Engineer: The target is a bacterial RsmD family RNA methyltransferase.

Target sequence: MSLRLTTGFCSGMSLQSPAEGTRPTSGKVRSAVMNSLQMRLPGARLLDAFAGSGAVGIEALSRGAALACFVESNAEALKALRVNLSEVERRAKTLSKTPTIRIFAMNAAKALSQQTDASFDILWFDPPYAALPQQWPLLVPELPRITAKGGLLVVESDESGAGYLLQWSEREANDAWTLTKQKAYGKIAVSFFERRGDV

Starting minibinder sequence: FIFDLIGGYMLEIFEDLESAIKAAKEYLKEKAEKGEKAMALIFFSKNTGLYHVVVLDEEGIKQYEPPDSDDKEYKELIKMEIDPN

Folding the sequences together gives this model.
Amino acid sequence: MSLRLTTGFCSGMSLQSPAEGTRPTSGKVRSAVMNSLQMRLPGARLLDAFAGSGAVGIEALSRGAALACFVESNAEALKALRVNLSEVERRAKTLSKTPTIRIFAMNAAKALSQQTDASFDILWFDPPYAALPQQWPLLVPELPRITAKGGLLVVESDESGAGYLLQWSEREANDAWTLTKQKAYGKIAVSFFERRGDV
Amino acid sequence: FIFDLIGGYMLEIFEDLESAIKAAKEYLKEKAEKGEKAMALIFFSKNTGLYHVVVLDEEGIKQYEPPDSDDKEYKELIKMEIDPN
């Protein structure tokens, strides 16, 4: 049984997980982060770059995001995502304004290259923790371009990944990004970056 | 059908057919400007009453098979292609 949503128009919805042995990892973390972002979520355009079953993007939609873009390349995850989004679509019909939902069934780097400039307010990255050092350099080149000024980059990792991201921010991110905080939730870390505005 | 594809597609959901057609044409125009062959499909979702625009790249075009006419979930309404050459 996967995570159940408790907030917004998807309250009471249970998310289906991919068939192969995954459970929602970070449900408590996701809720805590979403609560901390509650002033930013209404009307936001969110990218869920490693969407899985769609928990992040769906919770953002449920809390009033205007757009969620889901990127996922794994076939089992895409199957679960489409089932979950079908239920989101059904619930959204009761709203006066239906949110925009997009799926990019491809790897994250390819999906990012297809996005238009400044099209997202919040970008969320929850790659497999061991993959973060390999994935991050492939994704970073597009991130400043597709993120609105003042937009947020949220990256989930383990402690080692948080260390990697801190070092990256000190060496390479300073022109485009400010690391505003890193928080620990048990063995999970979440790093928050804000897209710098031009002077 | 499209759910059997291994990557290489984009999907967007629309409330009405006119908006779906406009978006499909725009996506195909963008692909053509990049010199890319593409196909846009518009499905009606029987479960939700919403329109799904799916854009396939060349690999997806080779794999695509329409849903059966009695498919319980989807009806293919429109198929558009563009080949810049």

All structures and changes in binding discussed here are computed predictions, unconfirmed by measurement.

The first mutant is F3W. What happens to it?

Analyst: Phe3, in a binder loop, rests against the target's Arg82. The mutant scores above the start and becomes the running best. Trp3 lies against the same arginine, and its larger ring may offer that side chain more surface.

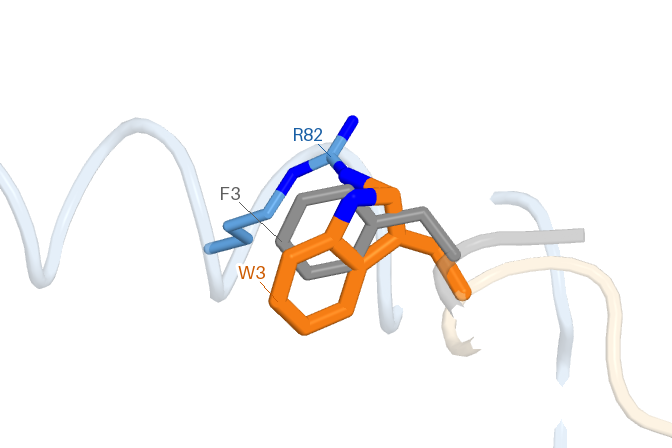
F3W beside target Arg82, with the old side chain gray, the new one orange and target residues blue. The close-ups each come from a single predicted structure, whose polar contacts are dashed; the description keeps to bonds found in a majority of the models.

Engineer: What about reversing that with W3F while adding E76I?

Analyst: Trp3 contacts the target's Arg82, while Glu76, on the binder's fourth strand, has no steady target partner. The pair is predicted to bind better and is carried forward. Phe3 keeps the Arg82 contact and hydrogen-bonds to it through its backbone, and binder Tyr9 gains a bond to it too. Only E76I now differs from the start, so it appears responsible, but Ile76 makes no steady target contact that would explain why.

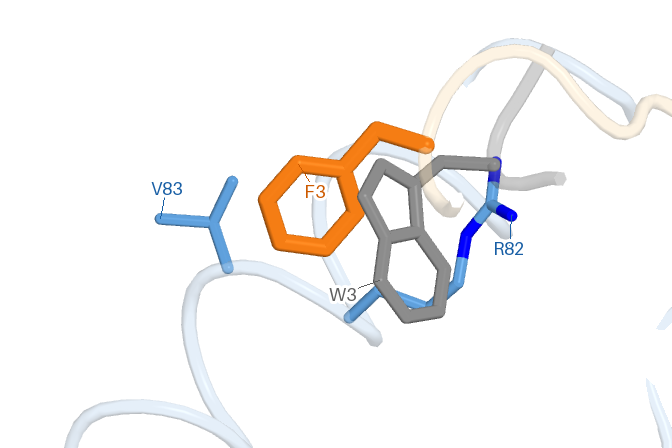
W3F near target Arg82 and Val83, with the old binder laid onto the new pose.

Engineer: How do L50N and V54Y fare together?

Analyst: Both sit on the binder's third strand, where Leu50 leans on the target's Glu89 and Val54 has no lasting target contact. This mutant scores far below the running best. The binder adopts a different pose, with Asn50 hydrogen-bonded to target Gln114 and Tyr54 still without a partner. Either substitution could be behind the move.

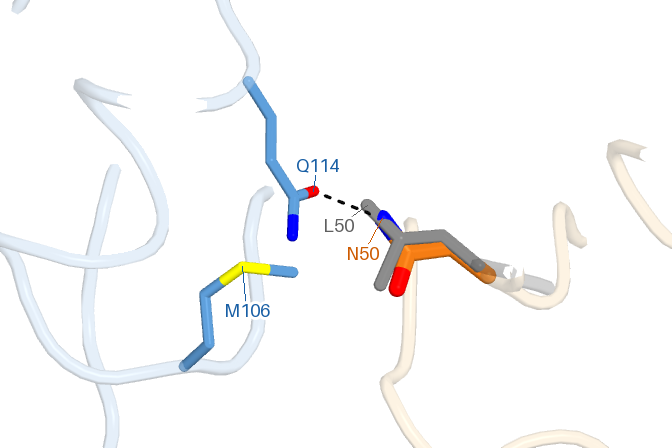
L50N with target Met106 and Gln114, the old binder superimposed on the new pose.

Engineer: And M10L with H52N?

Analyst: Met10, on the binder's first strand, lies against target Phe104, and His52, on the third, hydrogen-bonds to target Glu89. Predicted binding is far worse. The binder cannot be placed reliably, so there are no new contacts to read. Leucine may fit the ring less well, or asparagine may fall short of the glutamate, but the effects cannot be separated.

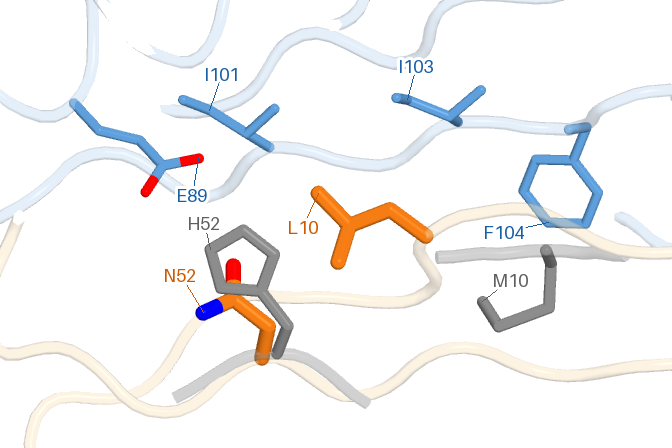
M10L and H52N laid onto the earlier pose, with target Glu89, Ile101, Ile103 and Phe104.

Engineer: What does E15Q do?

Analyst: Glu15, in a binder loop, touches target Thr98 and hydrogen-bonds to its side chain and backbone. The mutant scores below the running best and is set aside. Gln15 instead meets target Lys93 and bonds to the backbone of Lys97. Binder Phe3 also loses its bond to target Arg82, and binder Ile13 its packing with target Ile101. Here the new contacts seem not to repay those lost.

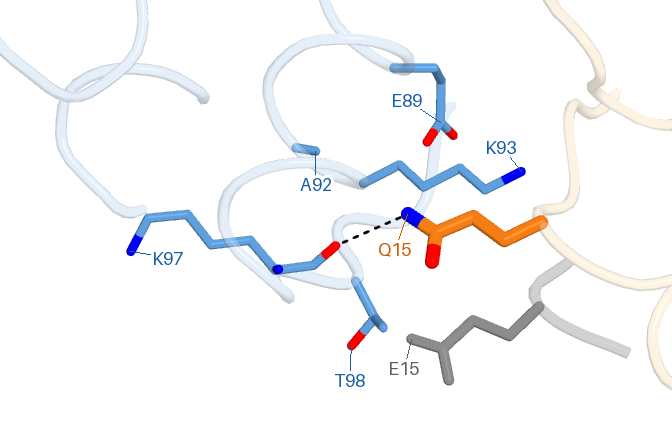
E15Q among target Glu89, Ala92, Lys93, Lys97 and Thr98.

Engineer: What about L50N by itself?

Analyst: Binder Leu50 presents a hydrocarbon side chain to the target's charged Glu89. With asparagine there, the design is predicted to bind better and becomes the running best. Asn50 hydrogen-bonds to target Glu89 and Lys93, so a neutral amide probably suits this charged stretch of helix. Binder Thr48 gains contact with target Ser86, while binder Glu15 loosens from target Thr98. The loss seen when L50N comes with V54Y now points to V54Y, alone or in combination.

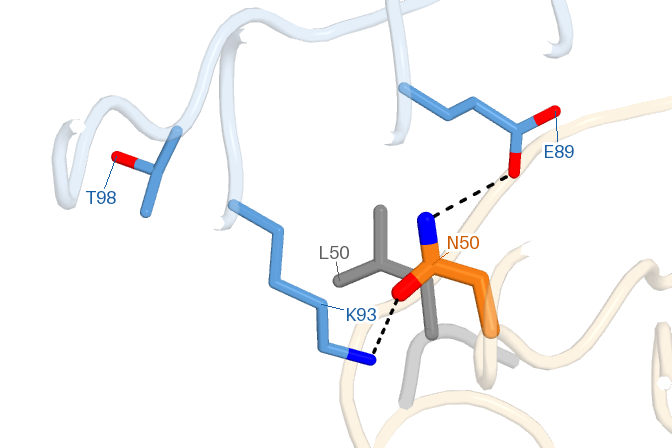
L50N with target Glu89, Lys93 and Thr98.

Engineer: How does Y9N with I13W come out?

Analyst: Both belong to the binder's first strand. Tyr9 touches target Ala105 and shares a backbone hydrogen bond with it; Ile13 does likewise with target Ile101 and also contacts Glu89. The mutant scores far below the running best. No dependable pose emerges. Removing one ring and adding a bulkier one elsewhere may disturb the pairing of binder and target strands, though neither substitution is isolated.

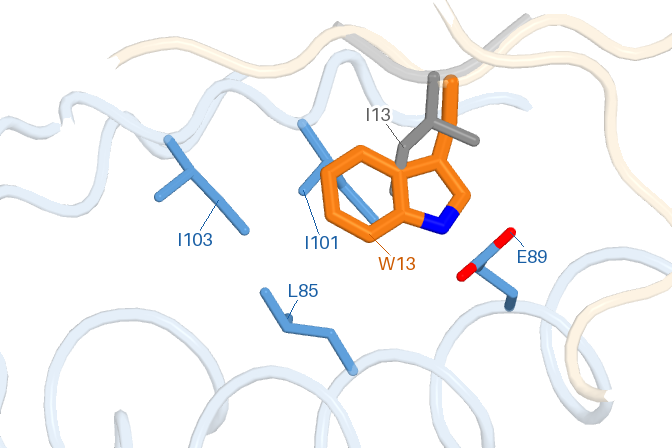
I13W laid onto the earlier pose, near target Leu85, Glu89, Ile101 and Ile103.

Engineer: And I13T alone?

Analyst: Binder Ile13 nestles against target Glu89 and Ile101. The threonine mutant is predicted to bind far worse, and its position on the target is uncertain. Threonine keeps the branched shape but is smaller and polar, which suggests that the site depends on isoleucine's hydrophobic fit.

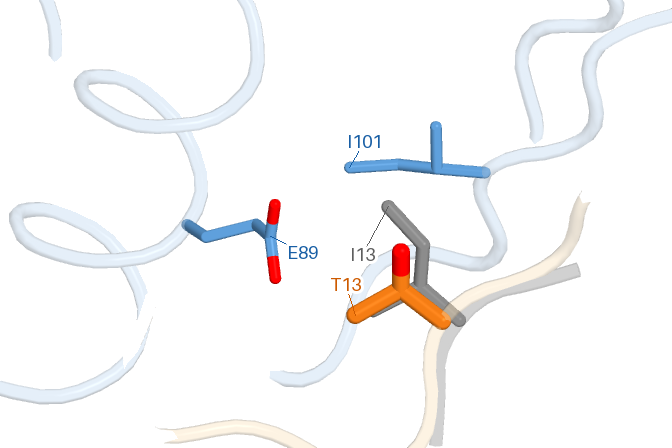
I13T laid onto the earlier pose, beside target Glu89 and Ile101.

Engineer: What happens next door, with E12Y?

Analyst: Glu12, on the binder's first strand, lies along target Arg102 and forms a salt bridge with it. This one scores far below the running best. Tyr12 still touches the arginine but cannot pair with its charge. Binder Ile13 loses its backbone bond to target Ile101, and binder Thr48 its contact with target Ser86. The salt bridge may help hold the strand in place.

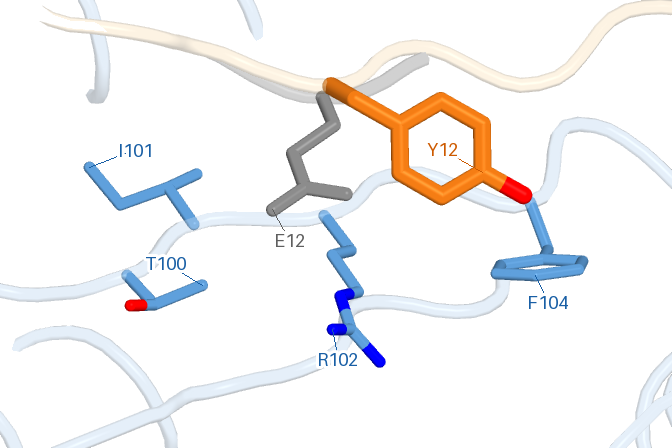
E12Y with target Thr100, Ile101, Arg102 and Phe104.

Engineer: How does F3M compare?

Analyst: The ring of binder Phe3 sits against target Arg82. The mutant scores about level with the running best, which keeps phenylalanine. Met3 makes the same contact, so an aromatic ring does not seem essential here.

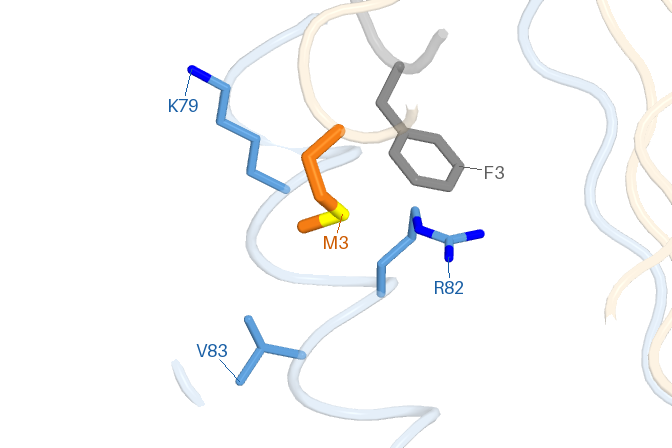
F3M near target Lys79, Arg82 and Val83.

Engineer: What about Y27W with D57Y?

Analyst: Tyr27, on the binder's first helix, only grazes target Arg102, and Asp57, in a binder loop, forms a salt bridge with target Lys110. The pair is predicted to bind worse. Trp27 brushes the target's Arg102 and Phe104, while Tyr57 meets its Met106 and hydrogen-bonds to its Gln114. Binder Lys31 also gains a bond to Gln114. These additions may not make up for the salt bridge, although Y27W could share the blame.

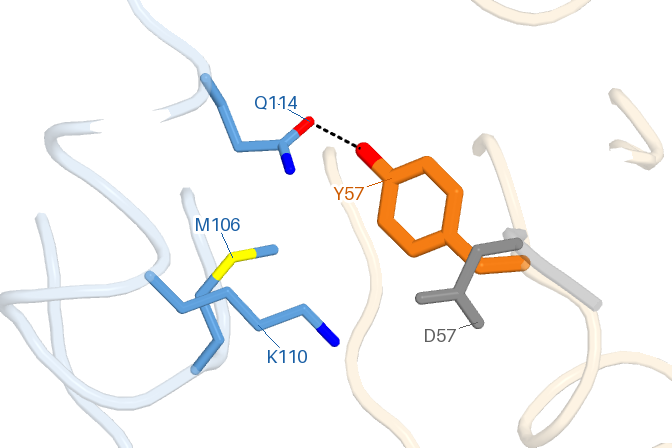
D57Y with target Met106, Lys110 and Gln114.

Engineer: And G8I?

Analyst: Gly8, in the loop before the binder's first strand, makes only glancing contact with target Ala105 and Met106. The mutant scores far below the running best. The pose changes, and Ile8 finds no steady partner. Glycine may allow a backbone shape or a close approach that a branched side chain prevents.

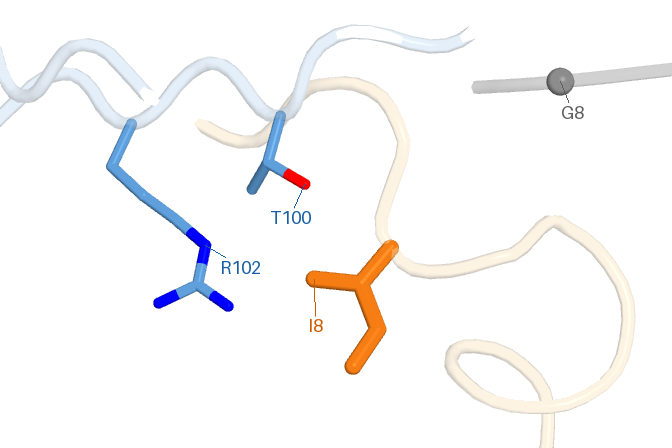
G8I with target Thr100 and Arg102, the old binder laid onto the new pose.

Engineer: What does I13Y give?

Analyst: Binder Ile13 touches target Glu89 and Ile101 and pairs with the latter's backbone. With tyrosine, predicted binding is far worse, and no trustworthy placement results. Since a smaller polar residue and a larger aromatic one both fare badly, size and hydrophobic character probably both matter.

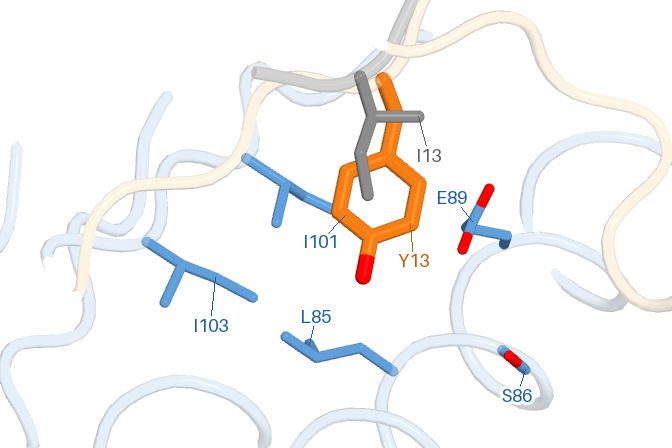
I13Y laid onto the earlier pose, among target Leu85, Ser86, Glu89, Ile101 and Ile103.

Engineer: How about E12L with N47S?

Analyst: Binder Glu12 holds the salt bridge to target Arg102, and Asn47, in a binder loop, just reaches target Arg90. Together the substitutions score far below the running best. The binder sits differently, with Leu12 against target Arg82 and Ile103 and Ser47 lacking a stable contact. Losing the charge pair is a plausible cause, as with E12Y, but N47S cannot be excluded.

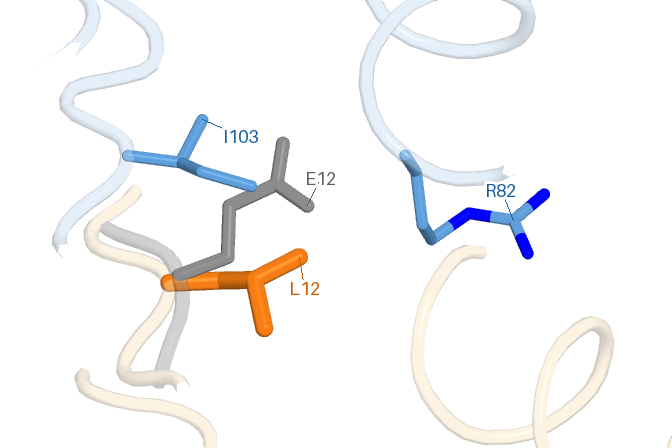
E12L with target Arg82 and Ile103, the old binder superimposed on the new pose.

Engineer: What comes of E15R with N50E?

Analyst: Binder Glu15 now only skims target Lys93, Lys97 and Thr98, while binder Asn50 hydrogen-bonds to target Glu89 and Lys93. The mutant is predicted to bind far worse. Arg15 forms a salt bridge with Glu89, touches Lys93 and bonds to the Lys97 backbone, and binder Tyr27 gains a bond to target Arg102. However, Glu50 puts a negative charge against Glu89, binder Thr48 loses its hold on that glutamate, and binder Ile13 its packing with target Ile101. Repulsion is a likely contributor, though it is not isolated.

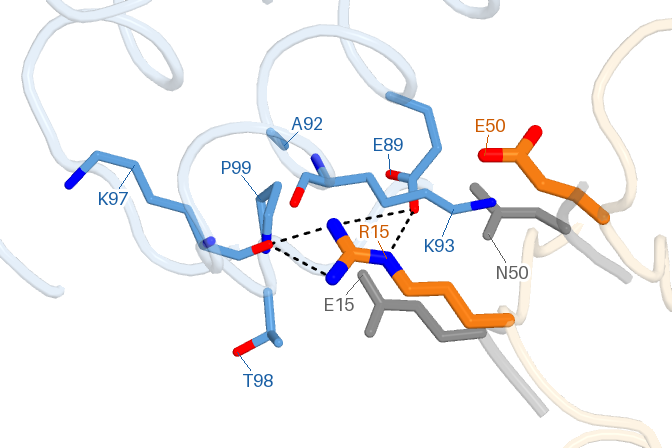
E15R and N50E near target Glu89, Lys93, Lys97 and Thr98.

Engineer: And F3W combined with E12Y?

Analyst: Binder Phe3 rests on target Arg82, and binder Glu12 pairs with target Arg102. The combination scores far below the running best. Trp3 keeps the Arg82 contact and adds a backbone hydrogen bond, while Tyr12 lies against target Arg102 and Phe104. As with E12Y alone, the salt bridge goes, along with binder Ile13's backbone bond and binder Thr48's contact with target Ser86. Tryptophan apparently cannot compensate.

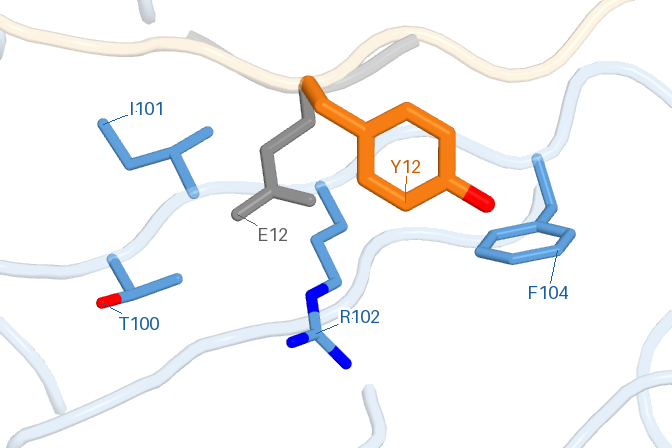
E12Y in the double mutant, with target Thr100, Ile101, Arg102 and Phe104.

Engineer: How does L11K fare?

Analyst: Leu11, in the middle of the binder's first strand, rests against target Ile103 and shares a backbone hydrogen bond with it. The mutant is predicted to bind far worse than the running best. The binder shifts to another pose, where Lys11 pairs through its backbone with target Ile101 and Ile103 but brings its positive charge close to target Arg102. That repulsion and the lost hydrophobic contact probably both contribute.

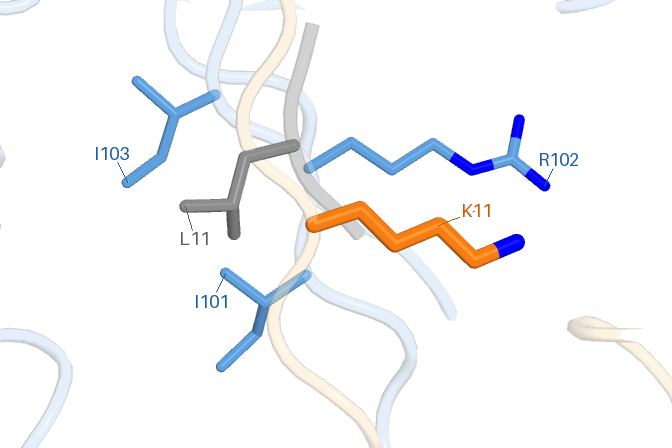
L11K with target Ile101, Arg102 and Ile103.

Engineer: What about F1S with E15Q?

Analyst: Phe1, at the binder's tip, has no steady target contact, and binder Glu15 lightly touches target Lys93, Lys97 and Thr98. This mutant scores above the running best and replaces it. Ser1 also lacks a partner, Gln15 hydrogen-bonds to the Lys97 backbone, and binder Tyr27 gains a bond to target Arg102. E15Q may cost less than before because the grip on Thr98 has already loosened with Asn50 present. F1S could also help in a way the contacts do not show, so neither gets sole credit.

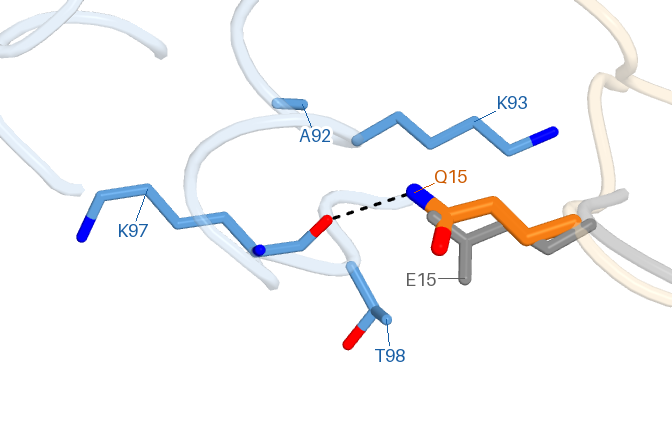
E15Q beside target Ala92, Lys93, Lys97 and Thr98.

Engineer: Which design is best overall?

Analyst: That last one, which carries F1S, E15Q, L50N and E76I. It is predicted to bind far better than the start, and its interface is modelled with confidence.

Final sequence: SIFDLIGGYMLEIFQDLESAIKAAKEYLKEKAEKGEKAMALIFFSKNTGNYHVVVLDEEGIKQYEPPDSDDKEYKILIKMEIDPN

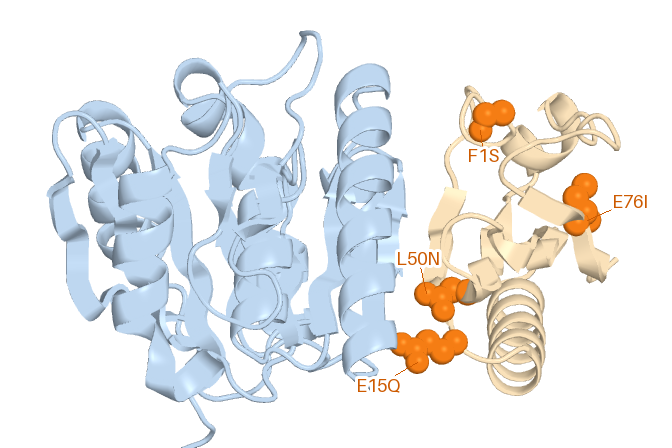
The final complex, with the target pale blue, the binder pale orange and side chains that differ from the start as orange spheres.

Engineer: So what does this target want from a binder?

Analyst: The predictions favor a binder strand whose Tyr9, Leu11 and Ile13 pair backbone to backbone with the target's Ala105, Ile103 and Ile101. Along it they favor hydrophobic side chains at 11 and 13, particularly isoleucine at 13, and a glutamate at 12 facing target Arg102. The best design also keeps Gly8 before the strand and Met10 against target Phe104.

Around the target's Glu89, they favor neutral hydrogen-bonding side chains, as in binder Thr48, Asn50 and His52. Binder Asp57 seems worth keeping opposite target Lys110, while position 3 accepts several large nonpolar residues against target Arg82.

They argue against a bulky branched residue at binder position 8, a positive charge at 11, losing the acid at 12, threonine or aromatics at 13, and probably an acid at 50 or tyrosine at 54.